# Fitting a nanobody to a mixed surface on clostridial MIF

This site on macrophage migration inhibitory factor (MIF) from Clostridia poses a problem of mixed chemistry. Helical leucines and alanines sit beside prolines, exposed loop backbone, lysines and glutamates, so a binder must cover nonpolar surface without stranding polar groups. The structures and outcomes below were all computed, not measured in experiments.

Target: MPYIQISMSEKLDDKKIESLKAMLGEKIALLPGKSEAVLMIQIDDGKTMFFAGEAGKCAMVQVHLYKESPKEAKALFSSEVLKSLSEMADLPIDRIFLNFAEHSEWATRGSLK

Starting nanobody: EVQLVESGGGLVQAGGSLRLFCAASGFNLSNDWIAWLRQAPGKRREWVALINEGGRKFYADSVKDRFTISRDNAKNTVSLQMNSLKPEDTAIYFCARFKEGSPPLWGQGTQVTVSS

Predicted structure:
Amino acid sequence: MPYIQISMSEKLDDKKIESLKAMLGEKIALLPGKSEAVLMIQIDDGKTMFFAGEAGKCAMVQVHLYKESPKEAKALFSSEVLKSLSEMADLPIDRIFLNFAEHSEWATRGSLK
Amino acid sequence: EVQLVESGGGLVQAGGSLRLFCAASGFNLSNDWIAWLRQAPGKRREWVALINEGGRKFYADSVKDRFTISRDNAKNTVSLQMNSLKPEDTAIYFCARFKEGSPPLWGQGTQVTVSS
């Protein structure tokens, strides 16, 4: 069950938010065993953010996964998401970062898996 | 022993077509996440096409609308139809199986050479 949190310096309009949600729903299928049906997304736009001591357009993507995914699939997912986010939100690619947190334990539907 | 074996590579003129096959032995491909990747001399291995457990297909921008990935569960194979080939498509083509919680399984690769 994946959970993706995106923090962004720029405020996005509703149309762009919907497009970003749709893009993440499409791209999550690049990770084996993951699908939009079990994906949770949180978008935090319009945030005070600094990178390398500078204000300006930037974003951080946190991808939380239940169980480990193959590194090759994570690399492809990262490239596809970072490229799409850069284009859709008009953000410099070198000011967008992404990490993975893989969890051995996940509770769903009222109990631990 | 479990293996993936690629076949169908060869020499072809620009504008031509080839069909690659990835055959599994020792296991069934029917619900596996299968990808084609390629590596040109001096370059990093890059994604070409994939088909996920649910049958969704994804393509690299450079091959979109020219290449088609297909799964044949009865023959336990995945294929890559490559049309309108360009010299830039010259590479060793690998198939791989990806699975949550497991290391990838790689084939040995098949050479595709596209001449001008």

Numbering runs sequentially along each chain, not by an antibody scheme. Every change was made in the binder and compared with the baseline, the best design up to that point.

## Candidate 1

With Asn28 to Thr and Trp33 to Leu, both in CDR1, the binder was expected to bind about as tightly. Position 28 made no steady contact either way. Trp33 had hydrogen-bonded to the target's Ala29 backbone and covered Leu30, Pro32 and Ala73; leucine kept only Pro32. The binder's Asn52 took over the hydrogen bond, perhaps compensating. The starting design remained the baseline.

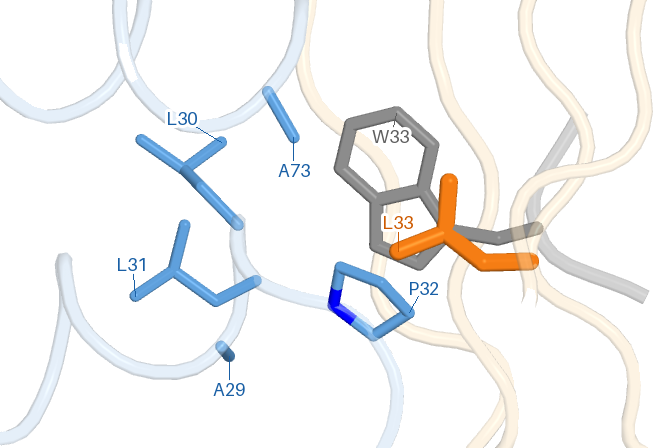
Trp33 to Leu near the target's Ala29, Leu30, Pro32 and Ala73, with the old side chain gray, the new one orange and target residues blue. The close-ups each come from a single predicted structure, whose polar contacts are dashed; some don't hold up in repeat predictions, and the text doesn't count them.

## Candidate 2

After Trp33 to Tyr and, in CDR2, Glu53 to Gln, the binder was predicted to bind far more tightly. Tyrosine packed against the target's Leu30 and Pro32 and hydrogen-bonded to the Leu30 backbone, while the binder's Asn52 engaged the Ala29 backbone. Gln53 kept glutamate's bond to the target's Gly33 backbone. A ring with a polar tip and a neutral amide plausibly suited this exposed main chain, though their contributions were not separated. This became the baseline.

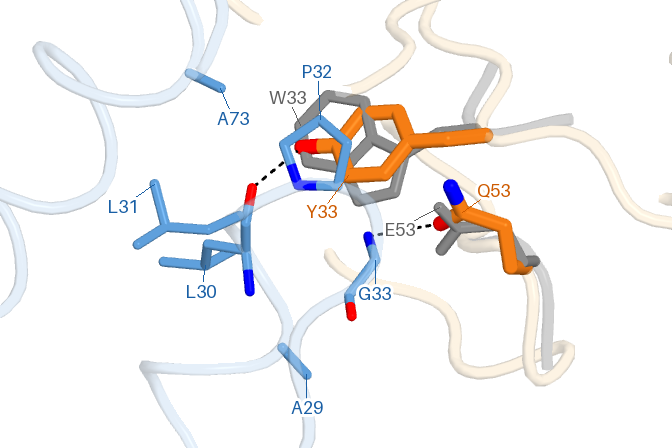
Trp33 to Tyr and Glu53 to Gln beside the target's Ala29, Leu30, Pro32 and Gly33.

## Candidate 3

The variant with Phe58 to Leu in CDR2 and Phe98 to Leu in CDR3 probably bound far less strongly, as modelled. Leu58 still touched the target's Ala29 and Leu30, but Leu98, while keeping Pro70, traded Glu72 for Ala73. The binder's framework Trp47 also lost Glu72, and Asn52 lost its hydrogen bond. Removing two flat rings may have unsettled the fit, and neither change was kept.

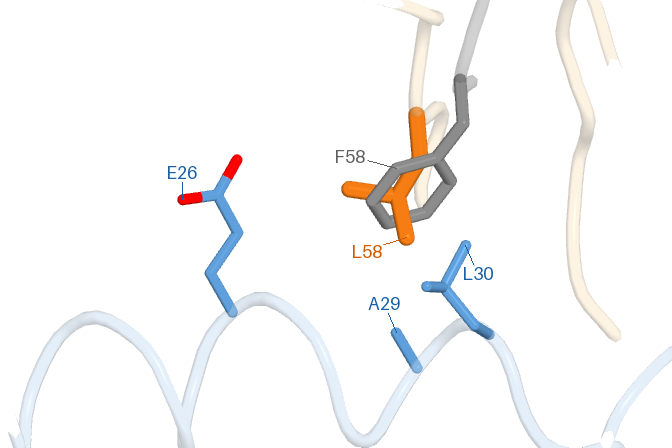
Phe58 to Leu near the target's Glu26, Ala29 and Leu30.

## Candidate 4

Introducing Phe58 to Leu with Gly101 to Val in CDR3 lowered the predicted affinity. Valine preserved the main-chain bond to the target's Glu68 and added packing on Lys67. Leu58 kept phenylalanine's partners, but the binder's Trp47 and Asn52 lost backbone hydrogen bonds, as in candidate 3, casting suspicion on the shared leucine. The baseline stood.

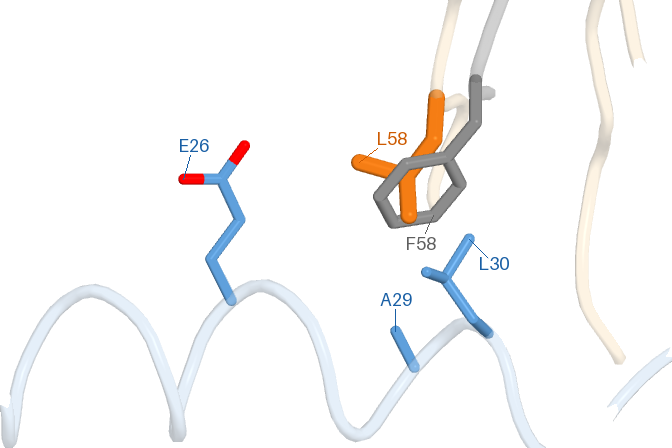
Phe58 to Leu alongside the target's Ala29 and Leu30.

## Candidate 5

With Asp32 to Ser in CDR1 and Gly54 to Glu in CDR2, computed binding was enhanced. Position 32 made no steady contact before or after, Glu54 only grazed the target's Ser35, and the binder's Gln53 gained packing on the target's Gly33. These sparse contacts did not clearly explain the gain. Both changes entered the baseline.

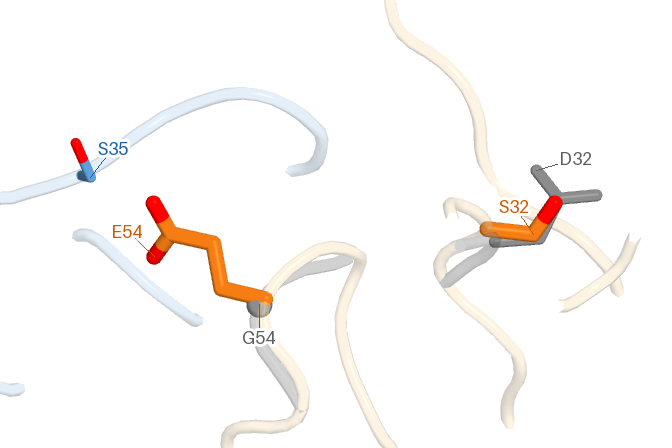
Gly54 to Glu and Asp32 to Ser, shown with the target's Ser35.

## Candidate 6

With Lys99 to Asp and Gly101 to His, both in CDR3, the binder was expected to bind less tightly. Position 99 stayed peripheral. Histidine packed on the target's Lys67 and bonded to the Glu68 backbone, while the binder's Glu100 shifted its packing from Lys67 to Pro32 and Gly33. The bulkier ring or the charge reversal may have rearranged the loop. Neither was retained.

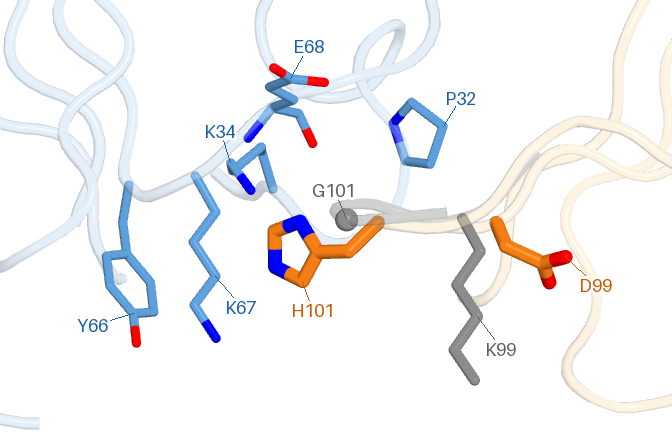
Gly101 to His and Lys99 to Asp near the target's Pro32, Lys34, Lys67 and Glu68.

## Candidate 7

After Phe58 to Tyr and Gly101 to Val, the binder was predicted to bind more tightly. Phenylalanine had packed only on the target's Leu30 in this baseline; tyrosine also reached Leu76 and Glu80, hydrogen-bonding to the latter. Val101 again added Lys67 packing and kept the Glu68 bond. Since valine also appeared in candidate 4, which fared worse, tyrosine seemed the likelier contributor, although the baselines differed. Both were carried forward.

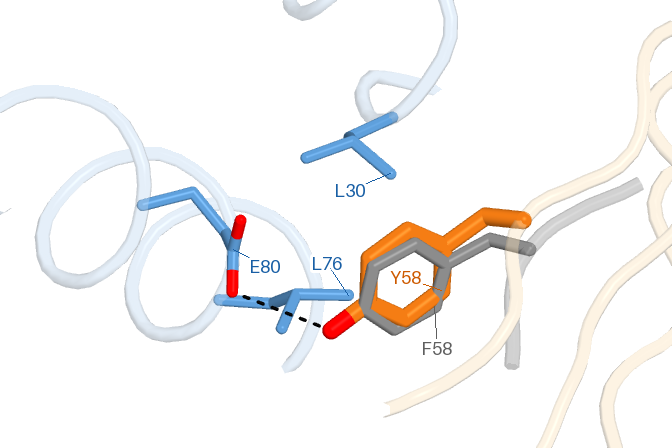
Phe58 to Tyr beside the target's Leu30, Leu76 and Glu80.

## Candidate 8

The variant with Tyr33 to Arg and Lys99 to Thr was predicted to bind far less strongly, and no reliable complex emerged. Tyr33 had packed on the target's Leu30 and Pro32, a nonpolar patch that would poorly accommodate a charge, whereas Lys99 had hardly touched the target. The baseline was unchanged.

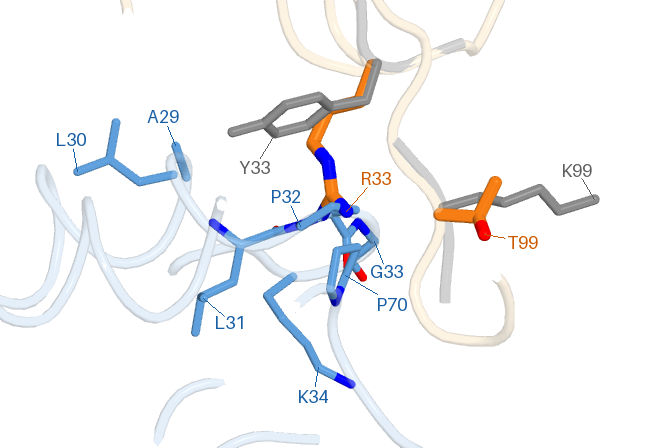
Tyr33 to Arg and Lys99 to Thr, laid onto the baseline pose near the target's Leu30, Pro32 and Pro70.

## Candidate 9

Introducing Tyr33 to Gly and, in CDR2, Asn52 to Phe sharply lowered the predicted affinity and left the binding mode uncertain. The original side chains had hydrogen-bonded to the target's Leu30 and Ala29 backbone, respectively. Neither replacement has a side chain able to do so, and glycine would also uncover Pro32. The pair was discarded.

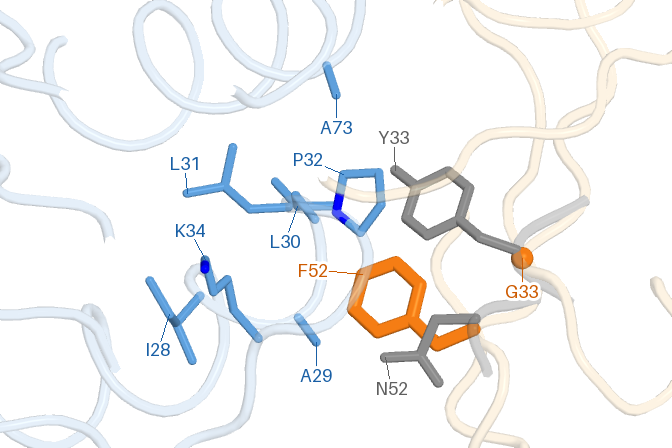
Tyr33 to Gly and Asn52 to Phe, placed on the baseline pose near the target's Ala29, Leu30 and Pro32.

## Candidate 10

With Leu50 to Lys in CDR2 and Phe98 to Leu, modelled binding was much reduced, and no arrangement could be trusted. Leu50 had lightly brushed the target's Leu30 and Leu76, awkward neighbours for a charge. Phe98 had rested on the target's Pro70 and Glu72, which leucine might cover less well. The baseline held.

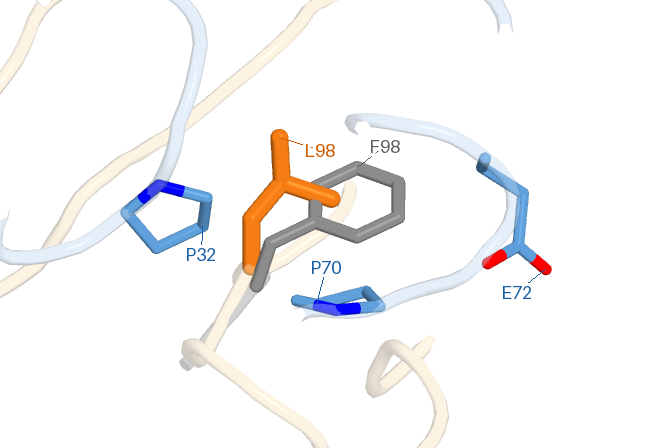
Phe98 to Leu, superimposed on the baseline pose by the target's Pro32, Pro70 and Glu72.

## Candidate 11

With Leu50 to Thr and, in CDR3, Glu100 to Gly, the binder was expected to bind far less tightly, with no dependable pose. Glu100 had formed a salt bridge with the target's Lys34 and packed on Lys67; glycine could do neither. Threonine would also offer less nonpolar surface near the target's leucines. Neither change survived.

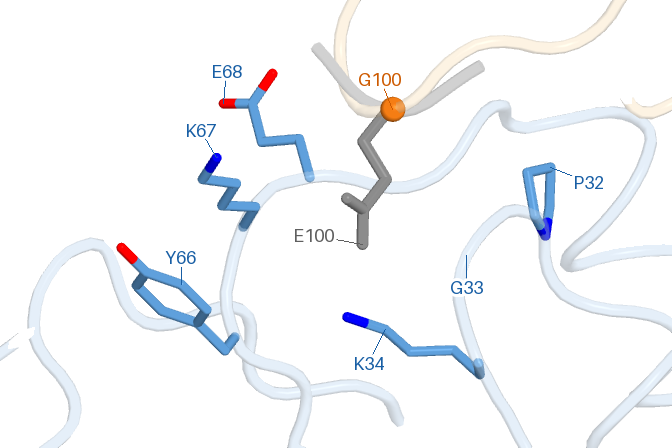
Glu100 to Gly, laid onto the baseline pose near the target's Lys34 and Lys67.

## Candidate 12

After Tyr58 to Lys and Phe98 to Arg, the binder was predicted to bind far more loosely, and its placement was unresolved. The rings had covered the target's Leu30, Leu76 and Pro70. Although the target's Glu80 and Glu72 lay close by, possible salt bridges apparently could not replace that packing. The baseline stayed.

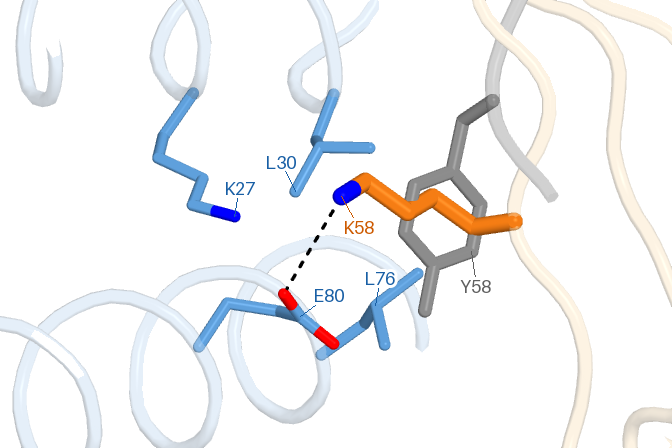
Tyr58 to Lys near the target's Lys27, Leu30, Leu76 and Glu80.

## Candidate 13

The variant with Leu50 to Tyr and Gln53 to Leu was expected to bind far less strongly and gave no convincing complex. Gln53 had hydrogen-bonded to the backbone of the target's Gly33 and Lys34, which leucine's side chain cannot do. Tyrosine may also have crowded the space by the target's Leu30 and Leu76. Both were dropped.

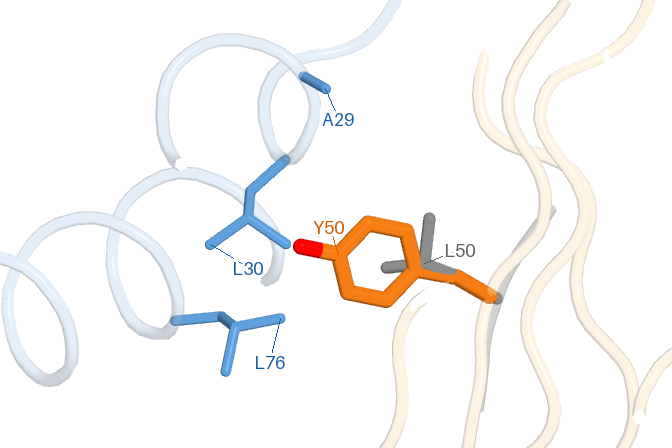
Leu50 to Tyr, placed on the baseline pose beside the target's Ala29, Leu30 and Leu76.

## Candidate 14

Introducing Glu100 to Leu and Pro104 to Ser, both in CDR3, greatly lowered the predicted affinity. Leu100 gave up the salt bridge to the target's Lys34 and the Lys67 packing, touching Ser69 instead. Position 104 remained marginal, though losing proline may have loosened the loop. The binder's Asn52 also lost its hydrogen bond. The baseline was retained.

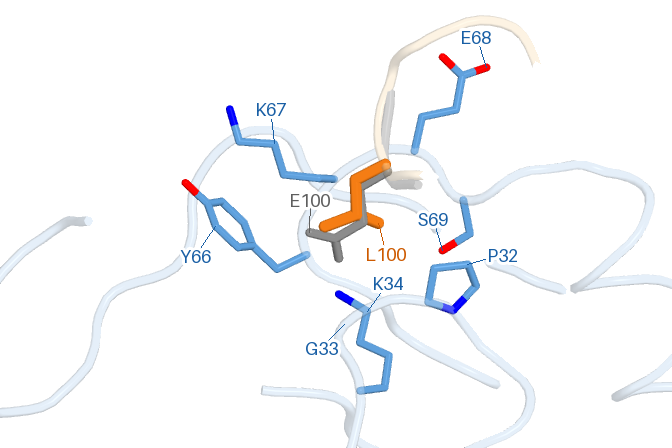
Glu100 to Leu near the target's Lys34, Lys67 and Ser69.

## Candidate 15

With Phe98 to Tyr and Glu100 to Asn, computed binding was much reduced, with no reliable docking geometry. Neutral asparagine could not reproduce the salt bridge to the target's Lys34. Tyrosine retained the ring that had met the target's Pro70 and Glu72, so its own effect remained unclear. Neither was adopted.

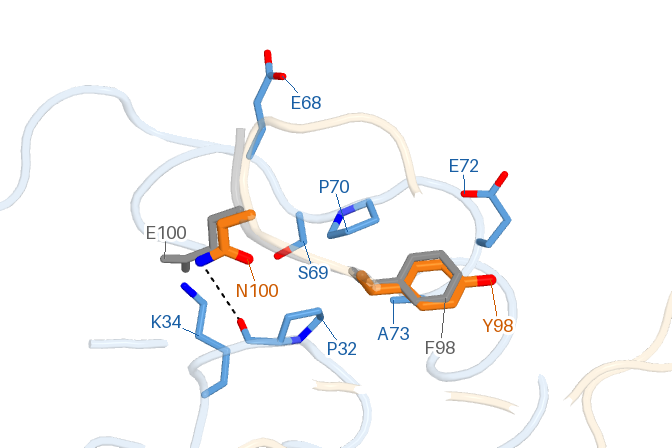
Glu100 to Asn and Phe98 to Tyr, laid onto the baseline pose near the target's Lys34, Pro70 and Glu72.

## Candidate 16

With Tyr33 to Leu and Tyr58 to Val, the binder was expected to bind far less tightly. Leu33 kept packing on the target's Leu30 and Pro32 but lost the backbone hydrogen bond, while Val58 reached only Leu30. The binder's Trp47 picked up Glu80 but left Glu72 and Ala73, and Asn52 lost its bond. Nonpolar contact alone seemed a poor substitute for the two tyrosines, and the baseline stood.

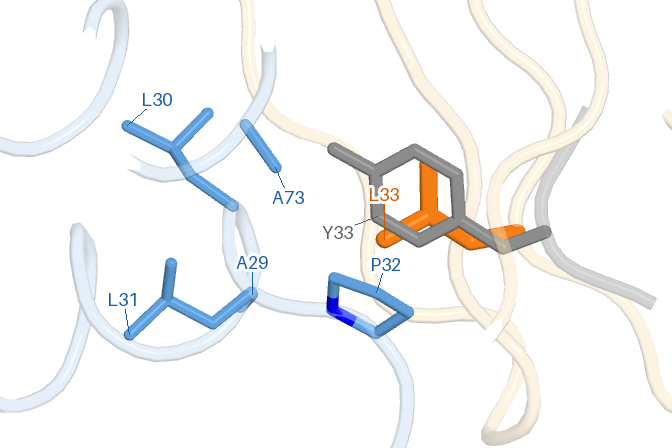
Tyr33 to Leu beside the target's Ala29, Leu30 and Pro32.

## What this target asks of a binder

Candidate 7 was the best overall, with a confidently modelled interface and far better predicted binding than the start. It carried Asp32 to Ser, Trp33 to Tyr, Glu53 to Gln, Gly54 to Glu, Phe58 to Tyr and Gly101 to Val.

Final nanobody: EVQLVESGGGLVQAGGSLRLFCAASGFNLSNSYIAWLRQAPGKRREWVALINQEGRKYYADSVKDRFTISRDNAKNTVSLQMNSLKPEDTAIYFCARFKEVSPPLWGQGTQVTVSS

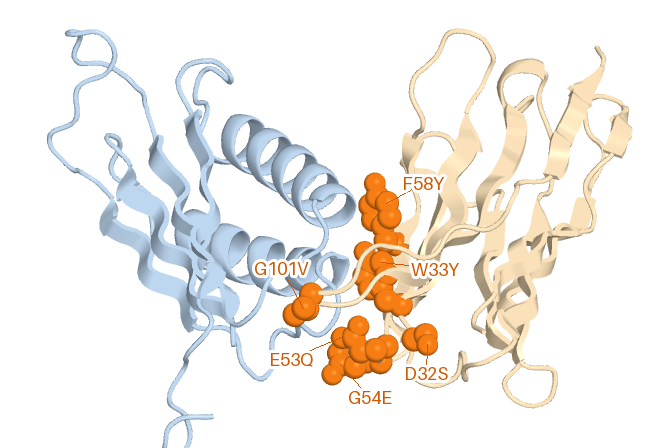
The final complex, with the target pale blue, the binder pale orange and side chains that differ from the start as orange spheres.

The predictions favored tyrosines at binder positions 33 and 58, covering the target's Leu30, Pro32 and Leu76 while hydrogen-bonding to the Leu30 backbone and Glu80. They favored amides at 52 and 53 for the target's exposed main chain, phenylalanine at 98 over Pro70, and glutamate at 100 facing Lys34. The binder's Val101 fitted against the target's Lys67 and Glu68. In the framework, Trp47 and Trp106 packed on the target's Glu72 and Asp61 paired with Lys83, though none of the three was varied.

The predictions disfavored trading the final design's rings for aliphatic or positive side chains, removing the charge at 100, and replacing Leu50. Because changes always came in pairs, these preferences remain inferences. The favored pattern was to cover the nonpolar patches while giving the neighbouring polar groups a partner.